# Mutations in a minibinder against a histidine phosphatase family protein

The target is a histidine phosphatase family protein from Pseudomonadota.

Target sequence: MKIVLMRHGQPELDLHSLKSQRFSSHDLGSLVLEYESSDLNFSTLPSEQAIKAAQGCNIAVSSQLPWAISSVRLLGVEEVHHVQKCFRESDLPYLNWQTPKLNFLCWAMIFRLCWLFGFAKNGEPIHEAKERARLGANYLSALANQHESVFLLGHGIMNRLIAKQLKSQGWKQTESTGESYWSYSVFEY

Starting binder sequence: HPQDREDTMQALSLMAAAAGMRRYVRMAREEIRRRRGWFSDAELAARIDHAEDLEAFADHMTETAMDMLAEVERMKAERRRRGQ

This is the structural model for those sequences.
């Protein structure tokens, strides 16, 4: 049995604007909403290795976000058999305060770190995200048991939490290509 | 170029923060070993799980910093090709 976890491609939000711009914490909510409502940026393409990993699975599963669904189609997987909200990314928590301005990546790191210690304002607490990951891992394991191979097109943090749950269930990680867009991990039982 | 300097400083700060977090994780794991009898099984599991999460985040911080530095070098090379 095999499970492949893959991170989506790059979303369309103007990344040069985000990388070069600085924001107060107050501005993050609207940025996150704009980011989540965009579609895929087609200027970054999956590797041939990623395409083969995705196409080599009998069942394709995706989160509901537009760029996740677009990512599956760009991999040449013609049918997304299951679209499930439980595979969506873990919300980035944030404060609604006027603060000194930092770029978006810095804010993301700060609030994600706070989230690891239990901070959940404007987002999902870490314990709920871990429960979602447990349920998601069980869902993928059941599909793999029924269909032999399952491909999930998901998100960076949620895929990491799911991977941890799969390992605790006895799945072995046989391949990993990193953390970037289009990266994937292979689990075998 | 002032943006390159700013981006480099942010990446280096992120690497320093990752190193600090790895030191914290080492200390937390040593405390778990030294004082195992003080914790219930549930508290022990939670502390181990938290240390693993922090270590994974430190790895992510390092990778992000490396990507930022690579982007700075890409932009420098692009400006040189344009004669800027």
């Amino acid at each position: 049995m095999k499970i492949v976890l893959m991170r989506h491609g790059q979303p369309e939000l103007d990344l040069h604007s985000l990388k070069s711009q600085r924001f107060s914490s107050h501005d993050l909510g609207s940025l996150v909403l704009e980011y989540e409502s965009s579609d895929l940026n087609f200027s970054t393409l999956p590797s041939e290795q990623a395409i083969k990993a995705a196409q080599g699975c009998n069942i394709a599963v995706s989160s509901q976000l537009p760029w996740a669904i677009s990512s599956v189609r760009l991999l040449g997987v013609e049918e997304v058999h299951h679209v499930q909200k439980c595979f969506r990314e873990s919300d980035l928590p944030y404060l609604n305060w006027q603060t000194p301005k930092l770029n978006f990546l810095c804010w993301a790191m700060i609030f994600r770190l706070c989230w690891l210690f239990g901070f959940a304002k404007n987002g999902e607490p870490i314990h709920e995200a871990k429960e979602r990951a447990r349920l998601g891992a069980n869902y993928l394991s059941a599909l793999a048991n029924q269909h032999e191979s399952v491909f999930l097109l998901g998100h960076g943090i949620m895929n990491r939490l799911i991977a941890k749950q799969l390992k605790s269930q006895g799945w072995k990680q046989t391949e990993s290509t990193g953390e970037s867009y289009w990266s994937y991990s292979v689990f075998e039982y | 170029h002032p943006q390159d300097r700013e981006d480099t400083m942010q990446a280096l700060s992120l690497m320093a923060a990752a190193a600090g977090m790895r030191r914290y994780v080492r200390m937390a794991r040593e405390e778990i070993r030294r004082r195992r009898g003080w914790f219930s099984d549930a508290e022990l599991a939670a502390r181990i799980d938290h240390a693993e999460d922090l270590e994974a985040f430190a790895d992510h911080m390092t990778e992000t910093a490396m990507d930022m530095l690579a982007e700075v070098e890409r932009m420098k090379a692009e400006r040189r090709r344009r004669g800027q």

All structures and outcomes here are computed predictions, not measurements, and real binding may differ.

## Step 1: p.Glu52Lys

The complex with the binder bearing p.Glu52Lys is predicted to be looser than with the starting binder, our first parent sequence. Glu52, on binder helix 2, forms a salt bridge with target Lys164. The mutation brings like charges together, which probably explains why the variant cannot be docked reliably. The parent sequence stays; it changes only when a mutation improves on it.

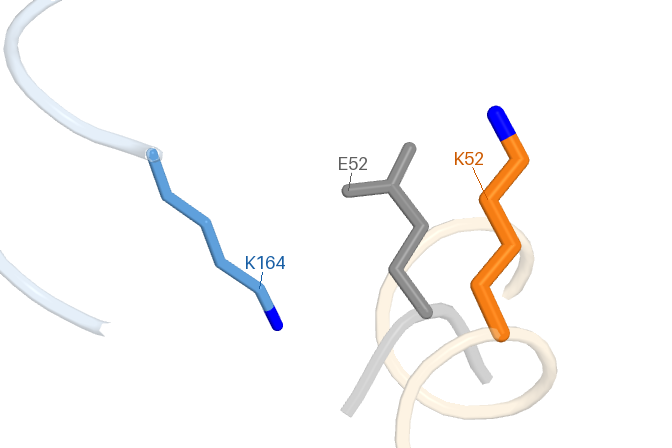
Binder p.Glu52Lys, with the old side chain in gray, the new one in orange and target Lys164 in blue. Throughout, dashed lines are the polar contacts of just the one model drawn; the text goes by what most predictions agree on, which may be fewer bonds.

## Step 2: p.Asp49Pro

With p.Asp49Pro, the modelled association deteriorates. Asp49, on binder helix 2, forms salt bridges with target Lys130 and Lys164, plus a backbone hydrogen bond to Lys164. The variant has no dependable placement. Proline removes the charge and can also distort a helix, so either effect could be responsible.

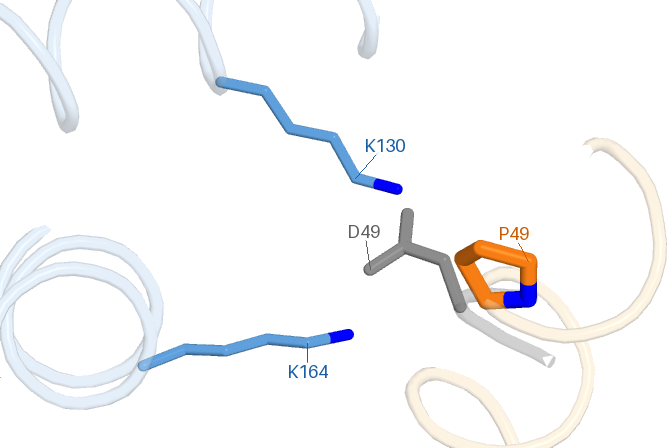
Binder p.Asp49Pro beside target Lys130 and Lys164.

## Step 3: p.Asp53Thr

Introduced into the parent sequence, p.Asp53Thr produces a predicted loss in binding. Binder Asp53 lies one helical turn from Asp49 and also pairs with target Lys130 and Lys164. Neutral threonine cannot form salt bridges, a likely reason the binder's position becomes uncertain.

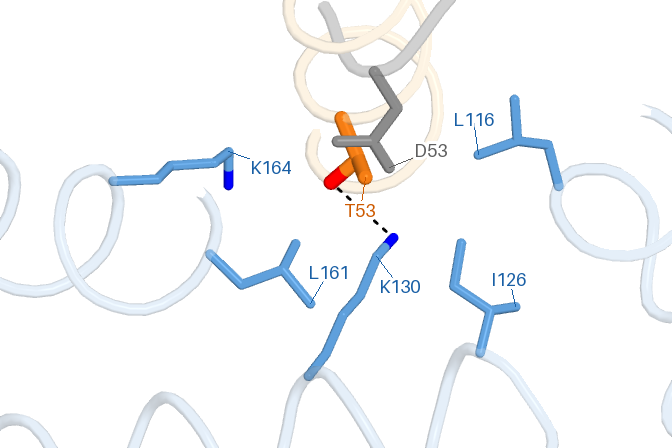
Binder p.Asp53Thr among target Leu116, Ile126, Lys130, Leu161 and Lys164.

## Step 4: p.Asp49Lys

The binder bearing p.Asp49Lys is expected to form a looser complex than the parent sequence. An acid that paired with target Lys130 and Lys164 gives way to a base. Repulsion is plausible, although the modelled complex is too uncertain to show new contacts.

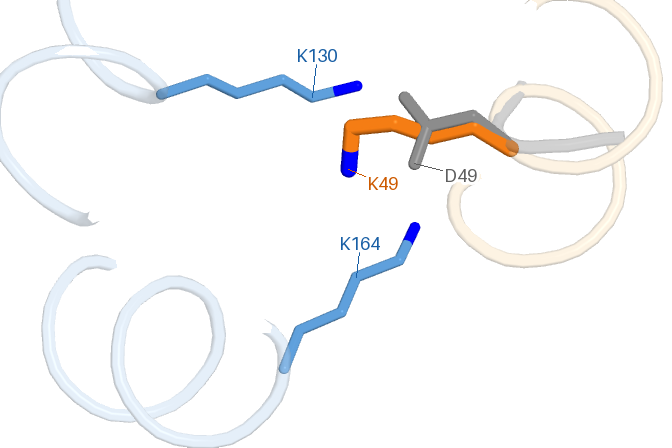
The p.Asp49Lys variant laid onto the parent sequence's pose, with target Lys130 and Lys164.

## Step 5: p.His50Leu

With p.His50Leu, the predicted association weakens. His50, on binder helix 2, rests against target Phe117. Leucine might seem a natural partner for that hydrophobic ring, yet no clear binding arrangement emerges. Histidine's flat shape or its polar nitrogens may matter here.

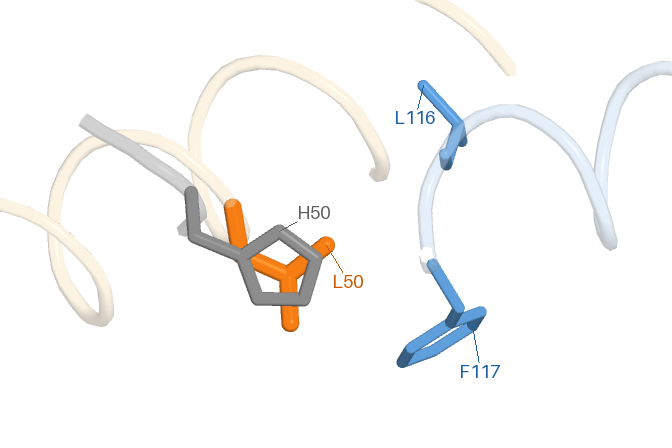
Binder p.His50Leu next to target Leu116 and Phe117.

## Step 6: p.Glu63Lys

The mutation p.Glu63Lys produces essentially no net change in computed binding. At this position on binder helix 2, neither glutamate nor lysine keeps a consistent contact with the target, which fits a charge reversal having so little effect. The mutation is not carried forward.

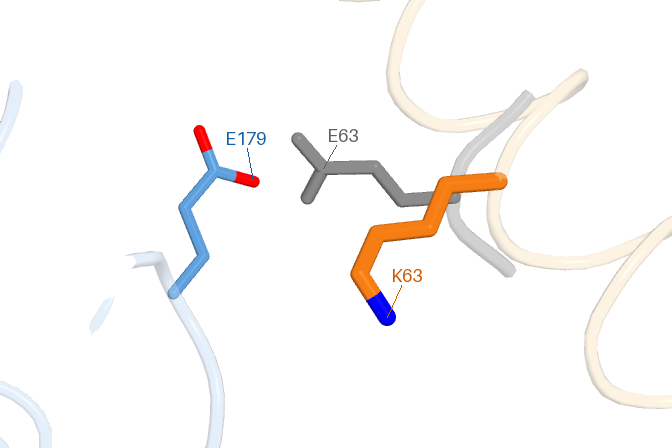
Binder p.Glu63Lys with target Glu179.

## Step 7: p.His50Ile

The complex carrying p.His50Ile is predicted to be looser than that of the parent sequence. The ring that lay against target Phe117 is gone, and the binder cannot be placed with confidence. Isoleucine echoes leucine, suggesting that hydrophobicity alone cannot replace histidine.

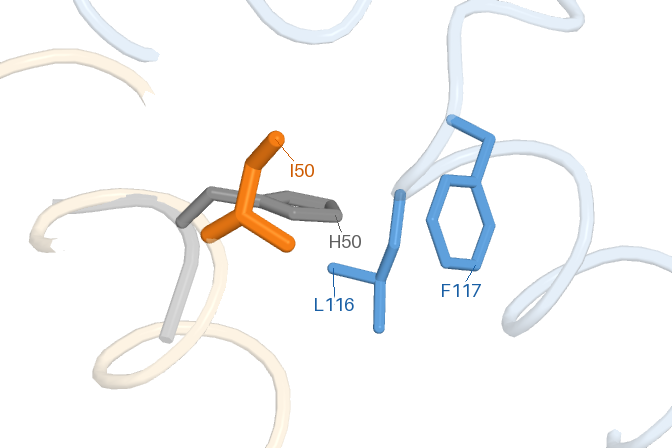
Binder p.His50Ile beside target Leu116 and Phe117.

## Step 8: p.Tyr24Arg

With p.Tyr24Arg, the modelled association worsens. Tyr24, on binder helix 1, only grazes target Phe117, yet replacing it leaves the docking unresolved. So light a contact does not readily explain the loss, though a charge may be unwelcome beside this hydrophobic surface.

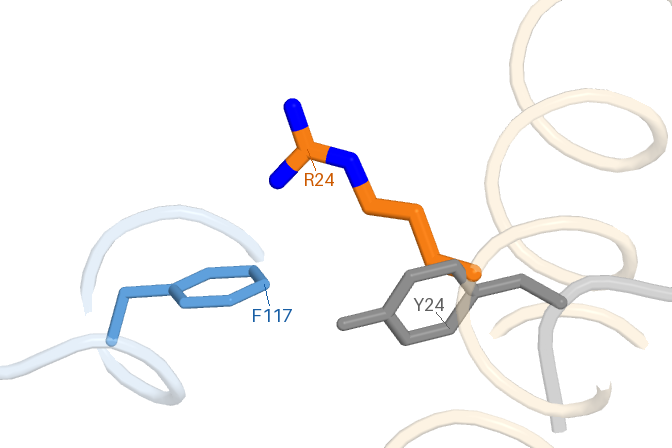
Binder p.Tyr24Arg near target Phe117.

## Step 9: p.Asp49Ser

Placed in the parent sequence, p.Asp49Ser lowers predicted binding. Serine is small and polar but cannot reproduce the salt bridges to target Lys130 and Lys164, and no reliable complex results. Proline, lysine and serine all lack the negative charge, the simplest explanation for their shared outcome.

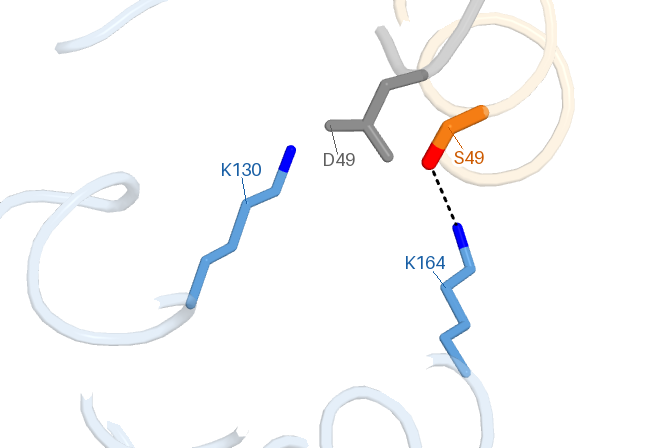
Binder p.Asp49Ser with target Lys130 and Lys164.

## Step 10: p.Glu63Arg

The complex with the binder bearing p.Glu63Arg is predicted to be much tighter, and this variant becomes the parent sequence. Where Glu63 had no lasting partner, Arg63 lies against target Glu179 and forms a salt bridge with it. Elsewhere, binder Asp53 gains a salt bridge to target Arg160, and binder Thr64 and Met68 settle against target Leu105.

Positive charge alone seems insufficient, since lysine made no appreciable difference. Arginine's longer reach and broad guanidinium group probably engage the carboxylate better.

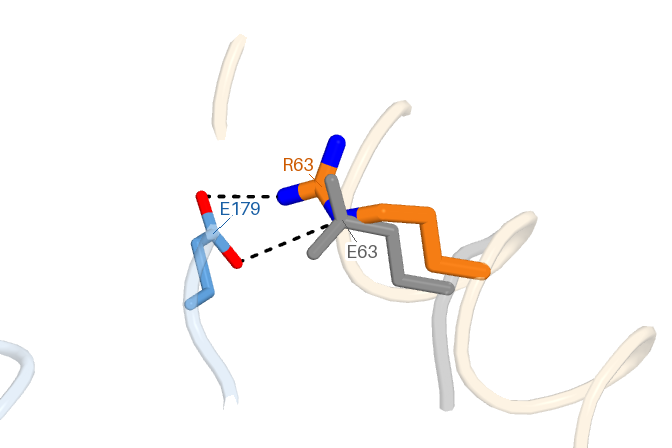
Binder p.Glu63Arg beside target Glu179.

## Step 11: p.Glu52Leu

With p.Glu52Leu, the computed association deteriorates sharply relative to the new parent sequence. Leucine cannot keep the salt bridge to target Lys164, and the binder's placement becomes doubtful. Even a neutral replacement is costly, which suggests that the acid itself matters.

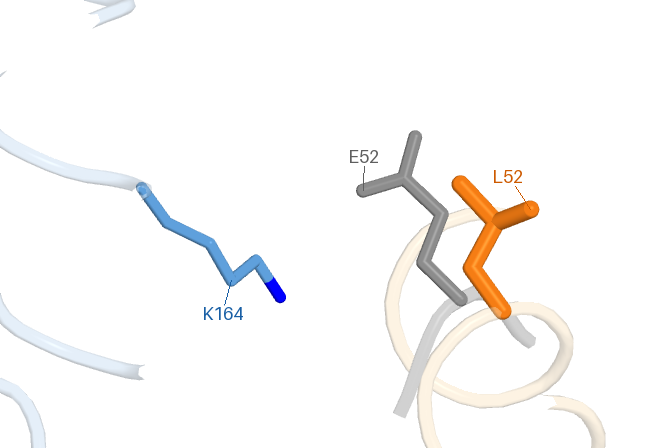
Binder p.Glu52Leu next to target Lys164.

## Step 12: p.Ala56Asp

Introducing p.Ala56Asp produces a predicted loss in binding. Ala56, on binder helix 2, sits against target Arg160, whereas aspartate forms a salt bridge with target Lys164.

Other contacts shift too. Binder Asp7 gains a salt bridge to target Lys19, and binder His60 leaves target Met109 to touch Arg160 and hydrogen-bond with Glu179. Binder Asp53 loses target Arg160, and binder Thr64 loses target Leu105. The new interactions apparently fail to repay those displaced, so an added salt bridge must be judged with the whole interface in view.

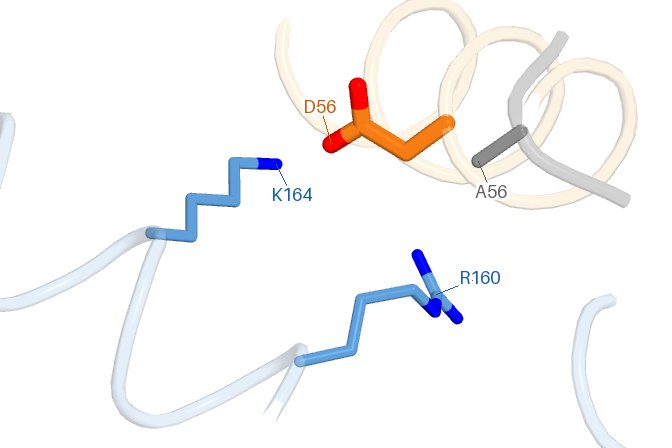
Binder p.Ala56Asp with target Arg160 and Lys164.

## Step 13: p.Arg23Met

The complex carrying p.Arg23Met is expected to be about as tight as that of the parent sequence. Neither side chain at this site on binder helix 1 engages the target consistently, so there is presumably little to gain or lose. Arg23 stays.

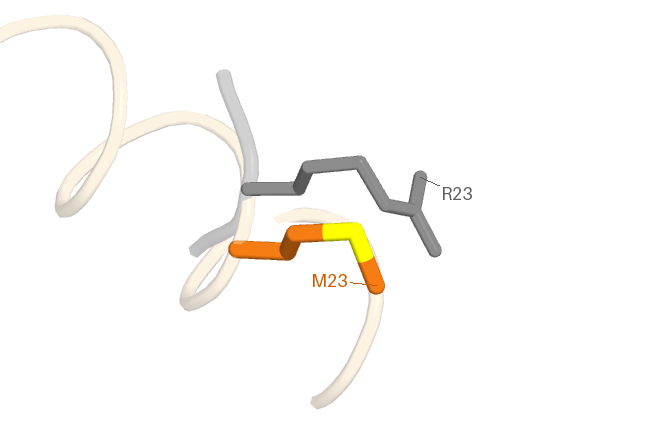
Binder p.Arg23Met, with no target residue close enough to draw.

## Step 14: p.His50Trp

With p.His50Trp, the predicted association becomes far weaker. Tryptophan replaces the histidine resting on target Phe117 with a larger ring system, and no trustworthy arrangement is found. Taken with leucine and isoleucine, this suggests a need for histidine's particular combination of size, shape and polarity.

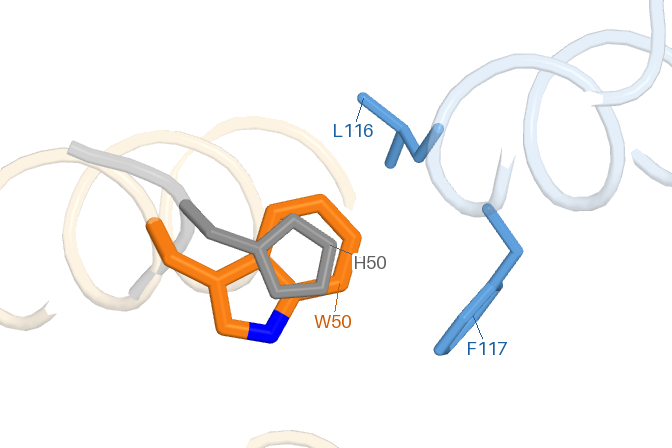
Binder p.His50Trp near target Leu116 and Phe117.

## Step 15: p.Met68Ile

The mutation p.Met68Ile produces a gain in predicted binding and joins Arg63 in the parent sequence. Met68, on binder helix 2, lies against target Leu105, while isoleucine only brushes target His16 and Leu105. These lighter contacts do not explain the gain. One possibility is that a less flexible side chain costs less to hold in place.

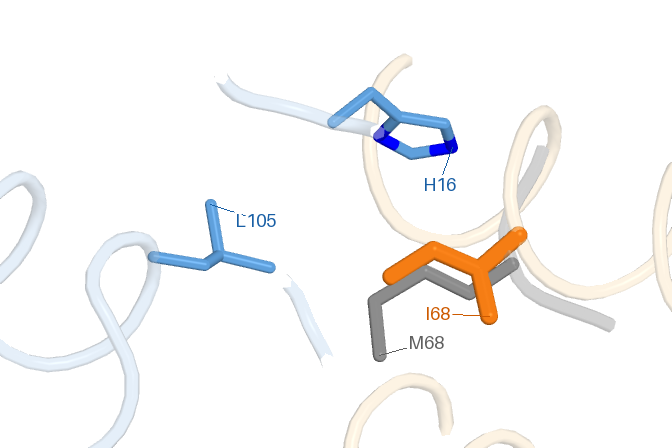
Binder p.Met68Ile with target His16 and Leu105.

## Step 16: p.Phe57Trp

The binder bearing p.Phe57Trp is predicted to form a far looser complex. Phe57, on binder helix 2, nestles among target Met109, Arg112, Leu113 and Leu116. Tryptophan keeps Arg112 and Leu116 and reaches target Ile157, but loses Met109 and Leu113. The larger ring probably cannot sit where phenylalanine does.

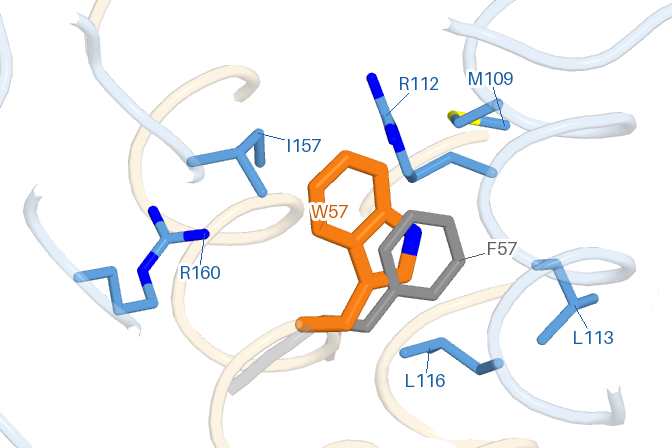
Binder p.Phe57Trp among target Met109, Arg112, Leu113, Leu116, Ile157 and Arg160.

## Step 17: p.Met21Ile

With p.Met21Ile, the modelled association improves, and the mutation enters the parent sequence. Both side chains contact target Leu113 from binder helix 1, but with isoleucine, binder Tyr24 also comes to rest against target Phe117. The shorter, branched residue may let this helix fit the hydrophobic surface more snugly.

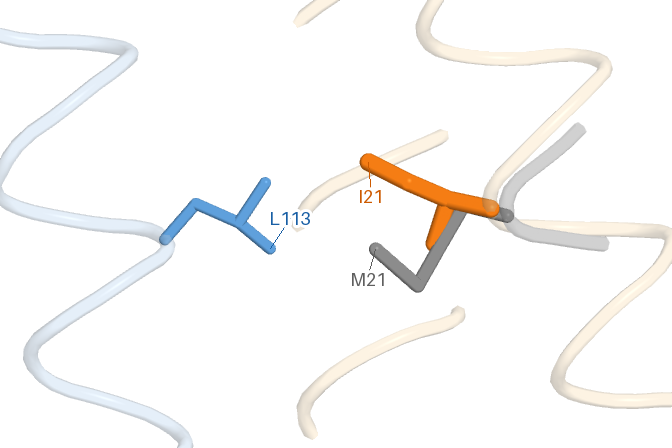
Binder p.Met21Ile beside target Leu113.

## Step 18: p.Asp53Tyr

Introduced into the parent sequence, p.Asp53Tyr produces a large predicted loss in binding and is set aside. Tyrosine cannot keep the salt bridges to target Lys130 and Lys164, and the binding geometry becomes uncertain. As with threonine, the missing charge is a likely cause, perhaps compounded here by bulk.

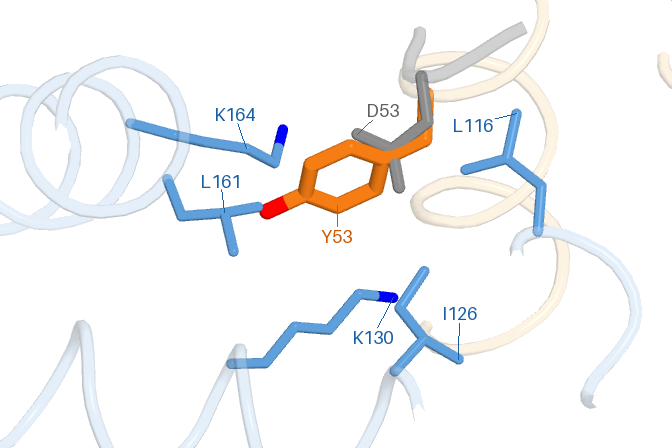
Binder p.Asp53Tyr among target Leu116, Ile126, Lys130, Leu161 and Lys164.

## The design with p.Met21Ile, p.Glu63Arg and p.Met68Ile

The best design in the series carries these three mutations. Its interface is modelled with confidence, and its predicted binding is far better than that of the starting binder.

Final binder sequence: HPQDREDTMQALSLMAAAAGIRRYVRMAREEIRRRRGWFSDAELAARIDHAEDLEAFADHMTRTAMDILAEVERMKAERRRRGQ

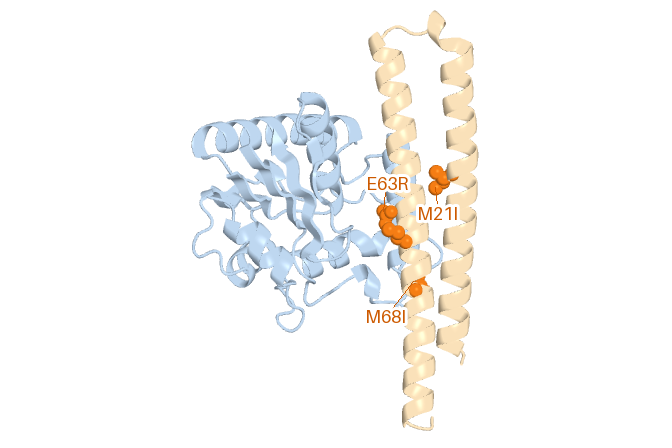
The whole final complex, with the target in pale blue, the binder in pale orange and side chains that differ from the start as orange spheres.

## What this target wants from a binder

The predictions favor an acidic cluster of binder Asp49, Glu52 and Asp53, facing target Lys130 and Lys164. Every replacement tried there, neutral or positive, is unfavorable. Extending the cluster with aspartate at binder position 56 also fares worse than keeping the small alanine.

They also favor well-fitted packing on the target's hydrophobic helical surface. Binder Phe57 sits centrally, with Leu54 against target Leu116 and Phe117, while binder Leu14, His60, Met61 and Thr64 cover target Met109. Binder Ile21 meets target Leu113, and binder Tyr24 meets Phe117. Binder His50 touches Phe117 too and, in the final design, hydrogen-bonds to the backbone of target Leu116, which may help explain why its replacements fare poorly. The substitutions to avoid in the binder are tryptophan at 50 or 57, leucine or isoleucine at 50, and arginine at 24.

Around this core, the predictions favor arginine at binder position 63 to pair with target Glu179, a role lysine does not fill. They prefer isoleucine to methionine at binder position 68, for reasons the contacts leave open. Binder Glu6, Asp7 and Gln10 add polar contacts with target Arg22, Lys19 and Asn103, respectively, although no step tests their importance.